The target is a Nostocales restriction endonuclease type IV Mrr domain-containing protein.

Target sequence: MMLVGQLRQYGFQAKTEVKFNGGYADIYTNWQGNTIIEIKKYLTRKTIYEAFGQLNLYSRGGDYKLVIAGFNPSDPNEQESSLRIASIVEQDGRVQVLFIDANSSY

Starting nanobody, numbered sequentially along the chain: QVQLVESGGGSVQAGGSLRLSCAASGQTSSIKTLGWFRQAPGKEREGVAALIKPFGGTYYADSVKGRFTVSLDNAKNTVYLQMNSLKPEDTALYYCAARRAVSFSLPSFAGADYWGQGTQVTVSA

A model of the two together, with the target as the first chain:
Amino acid sequence: MMLVGQLRQYGFQAKTEVKFNGGYADIYTNWQGNTIIEIKKYLTRKTIYEAFGQLNLYSRGGDYKLVIAGFNPSDPNEQESSLRIASIVEQDGRVQVLFIDANSSY
Amino acid sequence: QVQLVESGGGSVQAGGSLRLSCAASGQTSSIKTLGWFRQAPGKEREGVAALIKPFGGTYYADSVKGRFTVSLDNAKNTVYLQMNSLKPEDTALYYCAARRAVSFSLPSFAGADYWGQGTQVTVSA
């Protein structure tokens, strides 16, 4: 996943594999303030649930923005399901789901 | 659902400037990338500029770098395309497009979730 490189290119600080409650967060960054990012290869219903649970554990006792990031699934039905779940999860005001377009380059 | 409405097109002489606007309404919180495409007569639709909302990053086609600037007014949910030093080759129908995913390059036609109706830009020699 190229997200760390893109954050740094935009001028943000980003650390990888940072120890938090219950495990290691994939990224800790100053983008949007104190932000914890969990990365999955593809954002599916299952992987969004997993990332949401991990971020809630990691963020316990702190004031963080929470980001779930990963590629769009190629299957349109799975894309629709994951987008629906993402909208529900984002009702938590701390949480943002970032779908990254796997076909975004030339 | 998101609706995109372009405005600001028109006719101008070469060397002139125009500013296009794209007002977004509806479920705009889902939008991660906003971009401009154009289609000249007899040509395929091409990406012109893109803005990545979460990071503020911008991307431009080589043919418009240094002349066009994309920007966002979050309060109005409006993305702009400032077009300076216009050339006859910039004559096209300009479309606003939106994506529910982050793209670290100019958006492709196949990846847009929402399209505006287009606004005509005509640049005379």

All structures and binding outcomes described here were computed rather than measured.

## Variant 1: F55V

Following F55V, the binder was predicted to bind far less tightly than the template (the best design so far, here the starting nanobody). In CDR2, F55 had rested against target L7, Y10, W31 and L98. The variant had no reliable pose, but valine was probably too small to cover this hydrophobic patch.

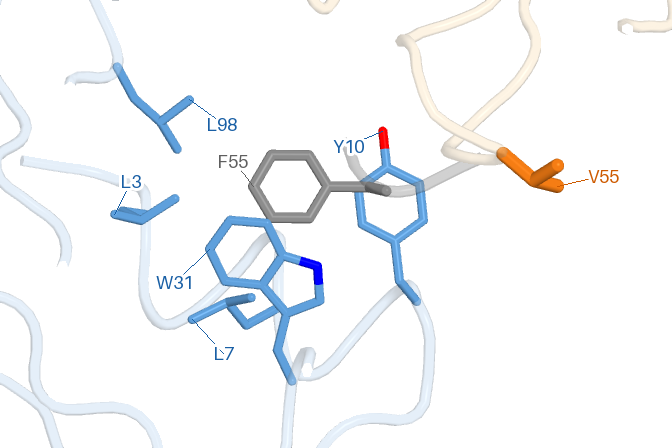
F55V overlaid on the template's pose near target L7, Y10, W31 and L98, with the old side chain gray, the new one orange and target residues blue. Throughout, dashed lines are the polar contacts of just the one model drawn; the description keeps to bonds found in a majority of the models.

## Variant 2: S103K and S105R

With S103K and S105R in CDR3, predicted binding was far weaker than the template's. Binder S103 had grazed target S104, and binder S105 had hydrogen-bonded to that residue's backbone. No dependable pose emerged. Long, positive side chains may have crowded the loop, though neither change could be blamed individually.

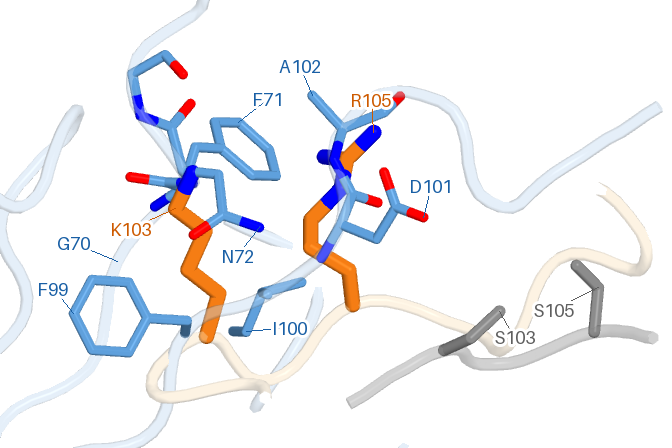
S103K and S105R overlaid on the template's pose near target F99, I100 and D101.

## Variant 3: F104R

For the F104R variant, predicted affinity declined sharply. The CDR3 phenylalanine had packed against L3, Q6 and Y10 on a target helix, whereas the arginine variant could not be placed with confidence. A flexible, charged side chain presumably suited this largely nonpolar surface poorly.

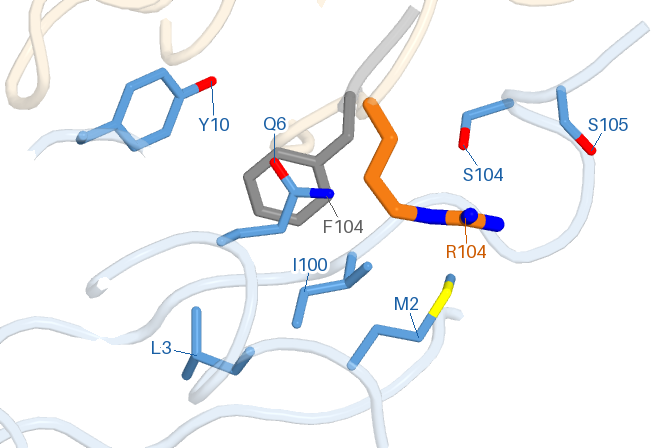
F104R overlaid on the template's pose near target L3, Q6 and Y10.

## Variant 4: F55K

The F55K variant lost much of its predicted affinity and had no convincing pose. Lysine offered more reach than valine, but no flat ring to lay against target Y10 and W31, and burying its charge beside target L7 and L98 would likely have been costly.

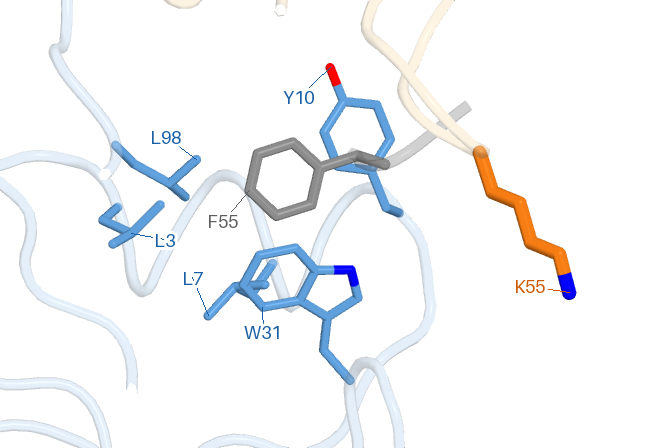
F55K overlaid on the template's pose near target L7, Y10, W31 and L98.

## Variant 5: S103T

In the model, the S103T variant seemed to bind about as strongly as the template, which was retained. Serine had only brushed target S104, while threonine, larger by a methyl group, packed against target D101. Binder S105 lost its hydrogen bond to the target backbone, so gain and loss may have cancelled.

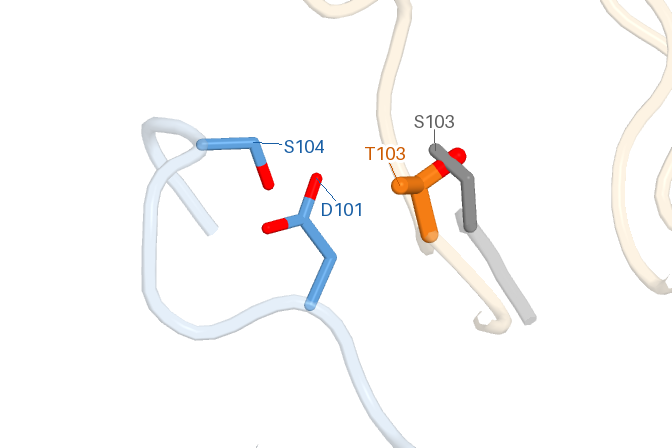
S103T beside target D101 and S104.

## Variant 6: R99M

Following R99M in CDR3, the binder was predicted to bind more tightly, and this became the template. Arginine's salt bridge with target D101 gave way to methionine packing against the same residue. Binder F104 gained a backbone hydrogen bond to target S104 but left target Y10, and binder S105 lost its hydrogen bond. Salt bridges must repay the cost of stripping water from their charges, and this one may have contributed little.

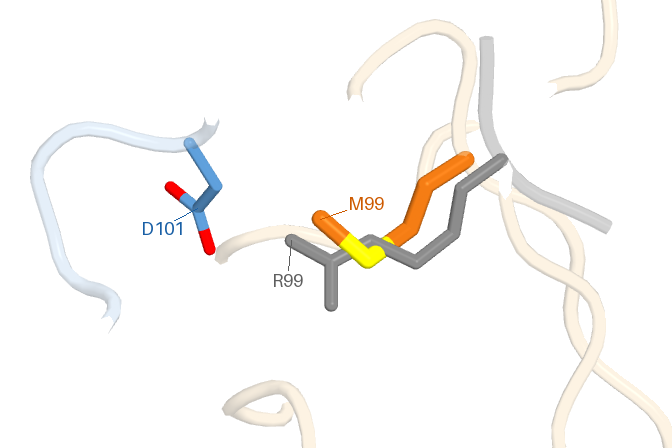
R99M beside target D101.

## Variant 7: F104Y and S105Y

With F104Y and S105Y together, computed binding matched the template's fairly closely, and neither was kept. Binder Y104 retained the backbone hydrogen bond and the contact with target Q6, but traded target M2, L3 and I100 for Y10 and S104. Binder Y105 reached target N103. Elsewhere, binder S103 hydrogen-bonded to target D101, while binder F55 lost target L98. These exchanges apparently balanced out.

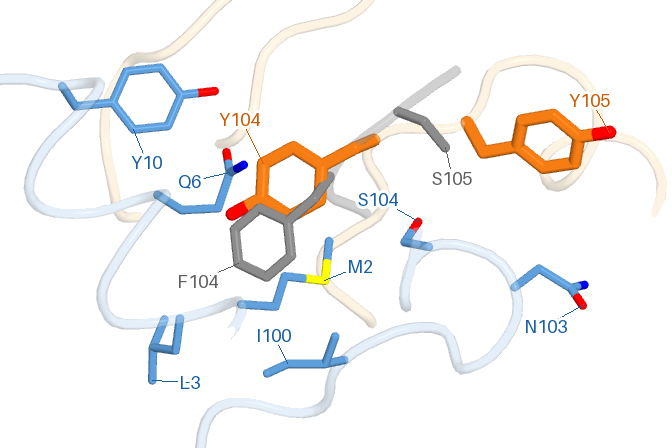
F104Y and S105Y among target M2, L3, Q6, Y10, I100, N103 and S104.

## Variant 8: G57V

For the G57V variant, predicted affinity improved, and the change was carried forward. Glycine, lacking a side chain, had scarcely reached target Y10 from CDR2. Valine packed against that tyrosine, probably adding hydrophobic contact at the edge of the patch occupied by binder F55.

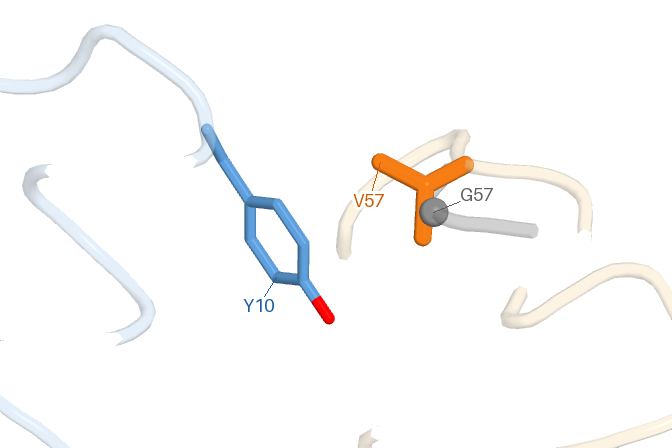
G57V beside target Y10.

## Variant 9: S105N

The S105N variant gained predicted affinity and became the template. Like the serine before it, asparagine made only glancing contact with target S104, so its own contacts did not explain the gain. The effect may have been indirect: binder K32 in CDR1 now packed against target L98, and binder F104 gained packing on target S104 while losing L3.

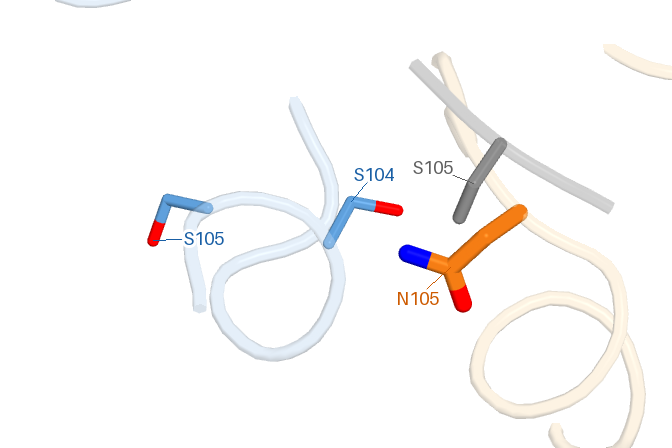
S105N near target S104 and S105.

## Variant 10: I52Y

The I52Y variant appeared to bind far less strongly in the model and was dropped. The CDR2 isoleucine had lightly touched target Y10, but tyrosine found no stable partner. Although binder S103 and N105 gained contacts with target S104, binder K32 left target L98, binder R100 lost a salt bridge with target E80, and binder F104 lost its backbone hydrogen bond. The bulky ring may have displaced the neighboring loops.

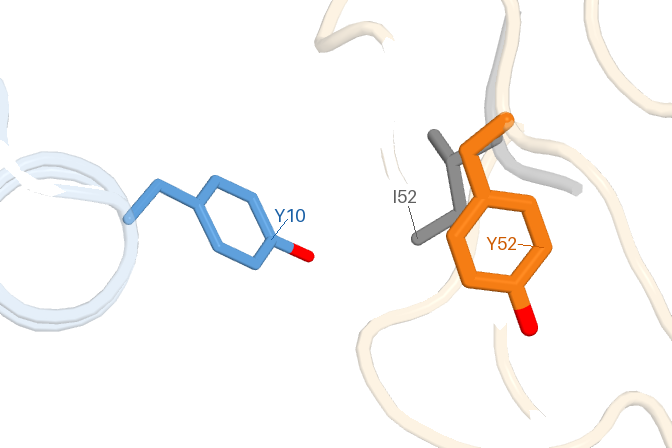
I52Y near target Y10.

## Variant 11: F104T

Following F104T, the binder was expected to bind far less tightly, so phenylalanine stayed. Its ring had packed against target M2, Q6 and S104. The variant adopted a different pose, with threonine against target Q32. Together with F104R, this suggested that the ring helped hold CDR3 in place.

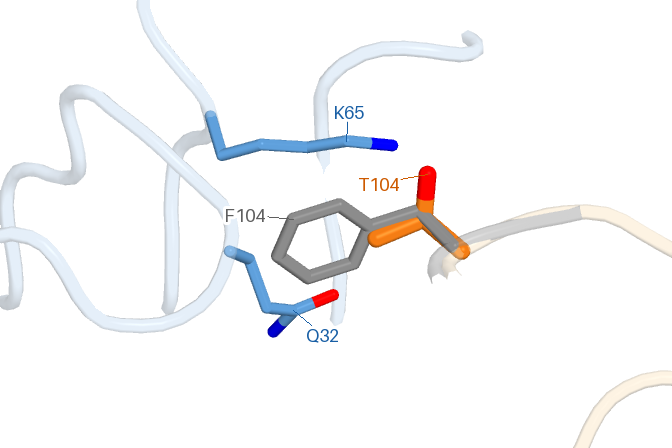
F104T near target Q32 and K65, with the previous binder overlaid on the new pose.

## Variant 12: F55W and S108G

With F55W and S108G, predicted binding was stronger than the template's, and both were carried forward. Tryptophan kept target L7, Y10, W31 and L98 and also reached L3 and F12. In CDR3, glycine only skimmed target N103 and S104, where serine had packed.

Binder S103 gained a hydrogen bond to target D101, and binder N105 settled against target S104. Meanwhile, binder P54 lost its backbone hydrogen bond to target W31, and binder F104 left target M2. Fuller coverage of the hydrophobic patch was a plausible explanation, but neither change was tested alone.

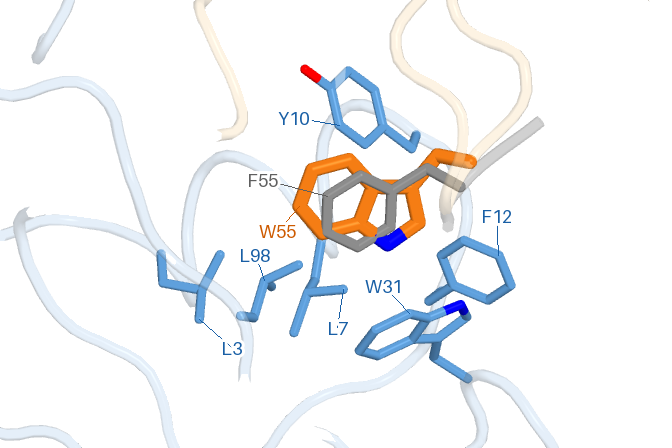
F55W among target L3, L7, Y10, F12, W31 and L98.

## Variant 13: V102M

For the V102M variant, predicted affinity declined, and valine was retained. Both side chains packed against target L98, and both CDR3 backbones hydrogen-bonded to those of target F99 and D101, at the edge of a strand. However, binder K32 lost target L98 and binder W55 lost target F12. The longer methionine may have loosened the surrounding fit.

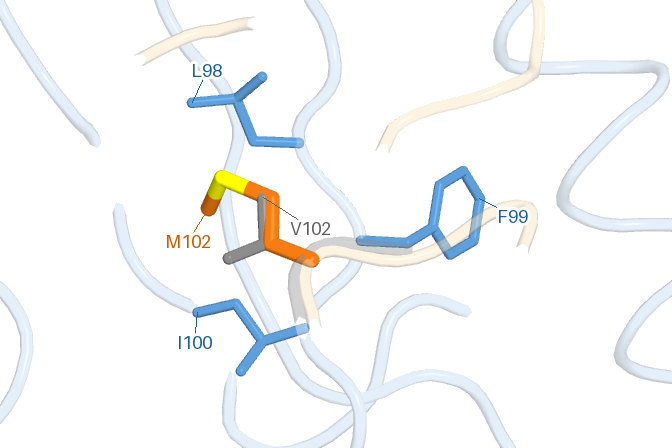
V102M beside target L98, F99 and I100.

## Variant 14: F104Y

The F104Y variant, this time without S105Y, lost predicted affinity and was set aside. Tyrosine kept target Q6 and the backbone hydrogen bond, but exchanged packing on target I100 and S104 for M2. Binder W55 also lost target F12, and binder S103 no longer packed against target D101. The hydroxyl may have shifted the ring unfavorably. The earlier, neutral result had involved both a second change and a different template.

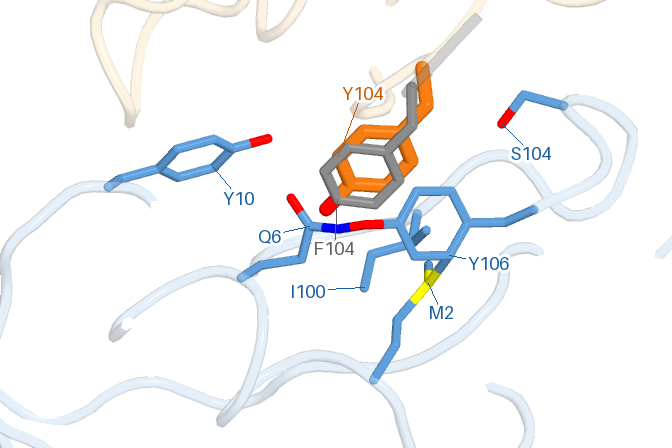
F104Y among target M2, Q6, I100 and S104.

## Variant 15: V102E and G108P

The variant combining V102E and G108P seemed, by prediction, to bind far less strongly, and it was discarded. No trustworthy pose was found. Glutamate could have put a charge against target L98, while proline could have constrained the loop near target N103 and S104. Their effects could not be separated.

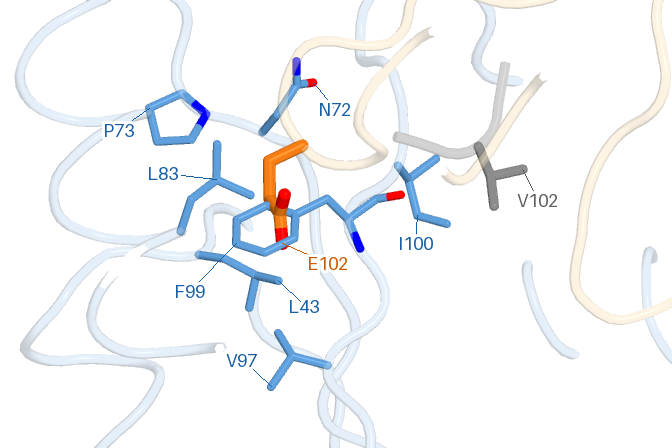
V102E overlaid on the template's pose near target V97, F99 and I100.

## Variant 16: V102S

Following V102S, the binder was predicted to bind far less tightly, with no reliable pose, so the template stood. Serine could in principle make the same backbone bonds to target F99 and D101. It probably lacked what valine added: nonpolar packing against target L98 and a branched shape that favors an extended backbone.

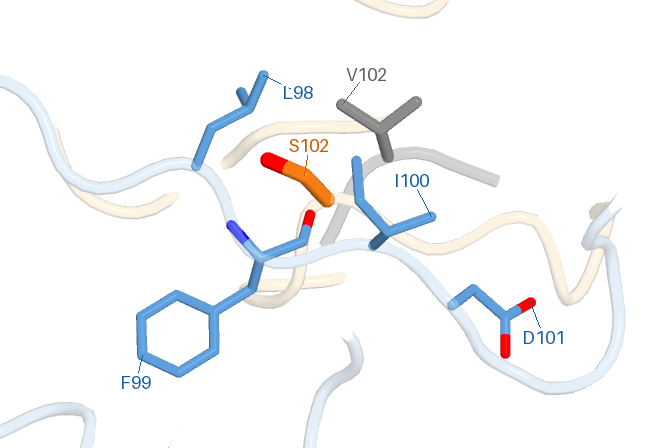
V102S overlaid on the template's pose near target L98, F99, I100 and D101.

## The resulting design

The best design was variant 12, carrying F55W, G57V, R99M, S105N and S108G. It was predicted to bind far better than the starting nanobody, with a confidently modelled interface.

Final sequence: QVQLVESGGGSVQAGGSLRLSCAASGQTSSIKTLGWFRQAPGKEREGVAALIKPWGVTYYADSVKGRFTVSLDNAKNTVYLQMNSLKPEDTALYYCAAMRAVSFNLPGFAGADYWGQGTQVTVSA

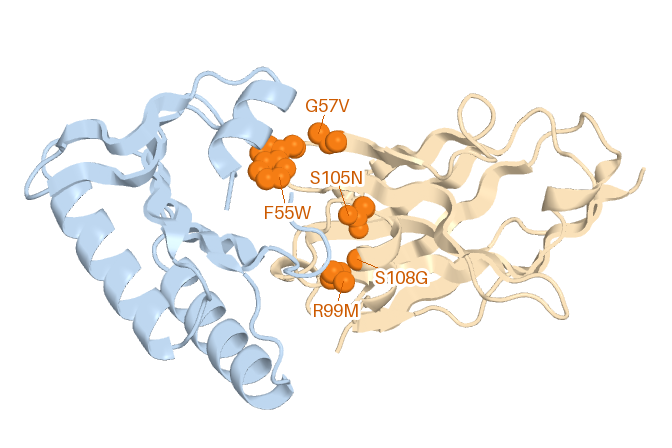
The final complex, with the target pale blue, the binder pale orange and side chains differing from the start as orange spheres.

## What this target wants

The predictions favored a large aromatic residue at binder position 55, covering the target's hydrophobic patch around L7, Y10, W31 and L98, with binder P54 and V57 alongside. In CDR3, they favored compact, nonpolar valine at 102, where the backbone paired with target F99 and D101, and phenylalanine at 104, against target Q6, I100 and S104.

Around this core, methionine was preferred to arginine at binder 99, and modest polar side chains suited 103 and 105. Binder R100 supplied a salt bridge to target E80, though it was never varied.

The predictions argued against small or charged replacements at binder 55 and 104, serine or methionine at 102, tyrosine at 52, and long positive side chains at 103 and 105 together. Even tyrosine at 104 offered no predicted advantage over phenylalanine.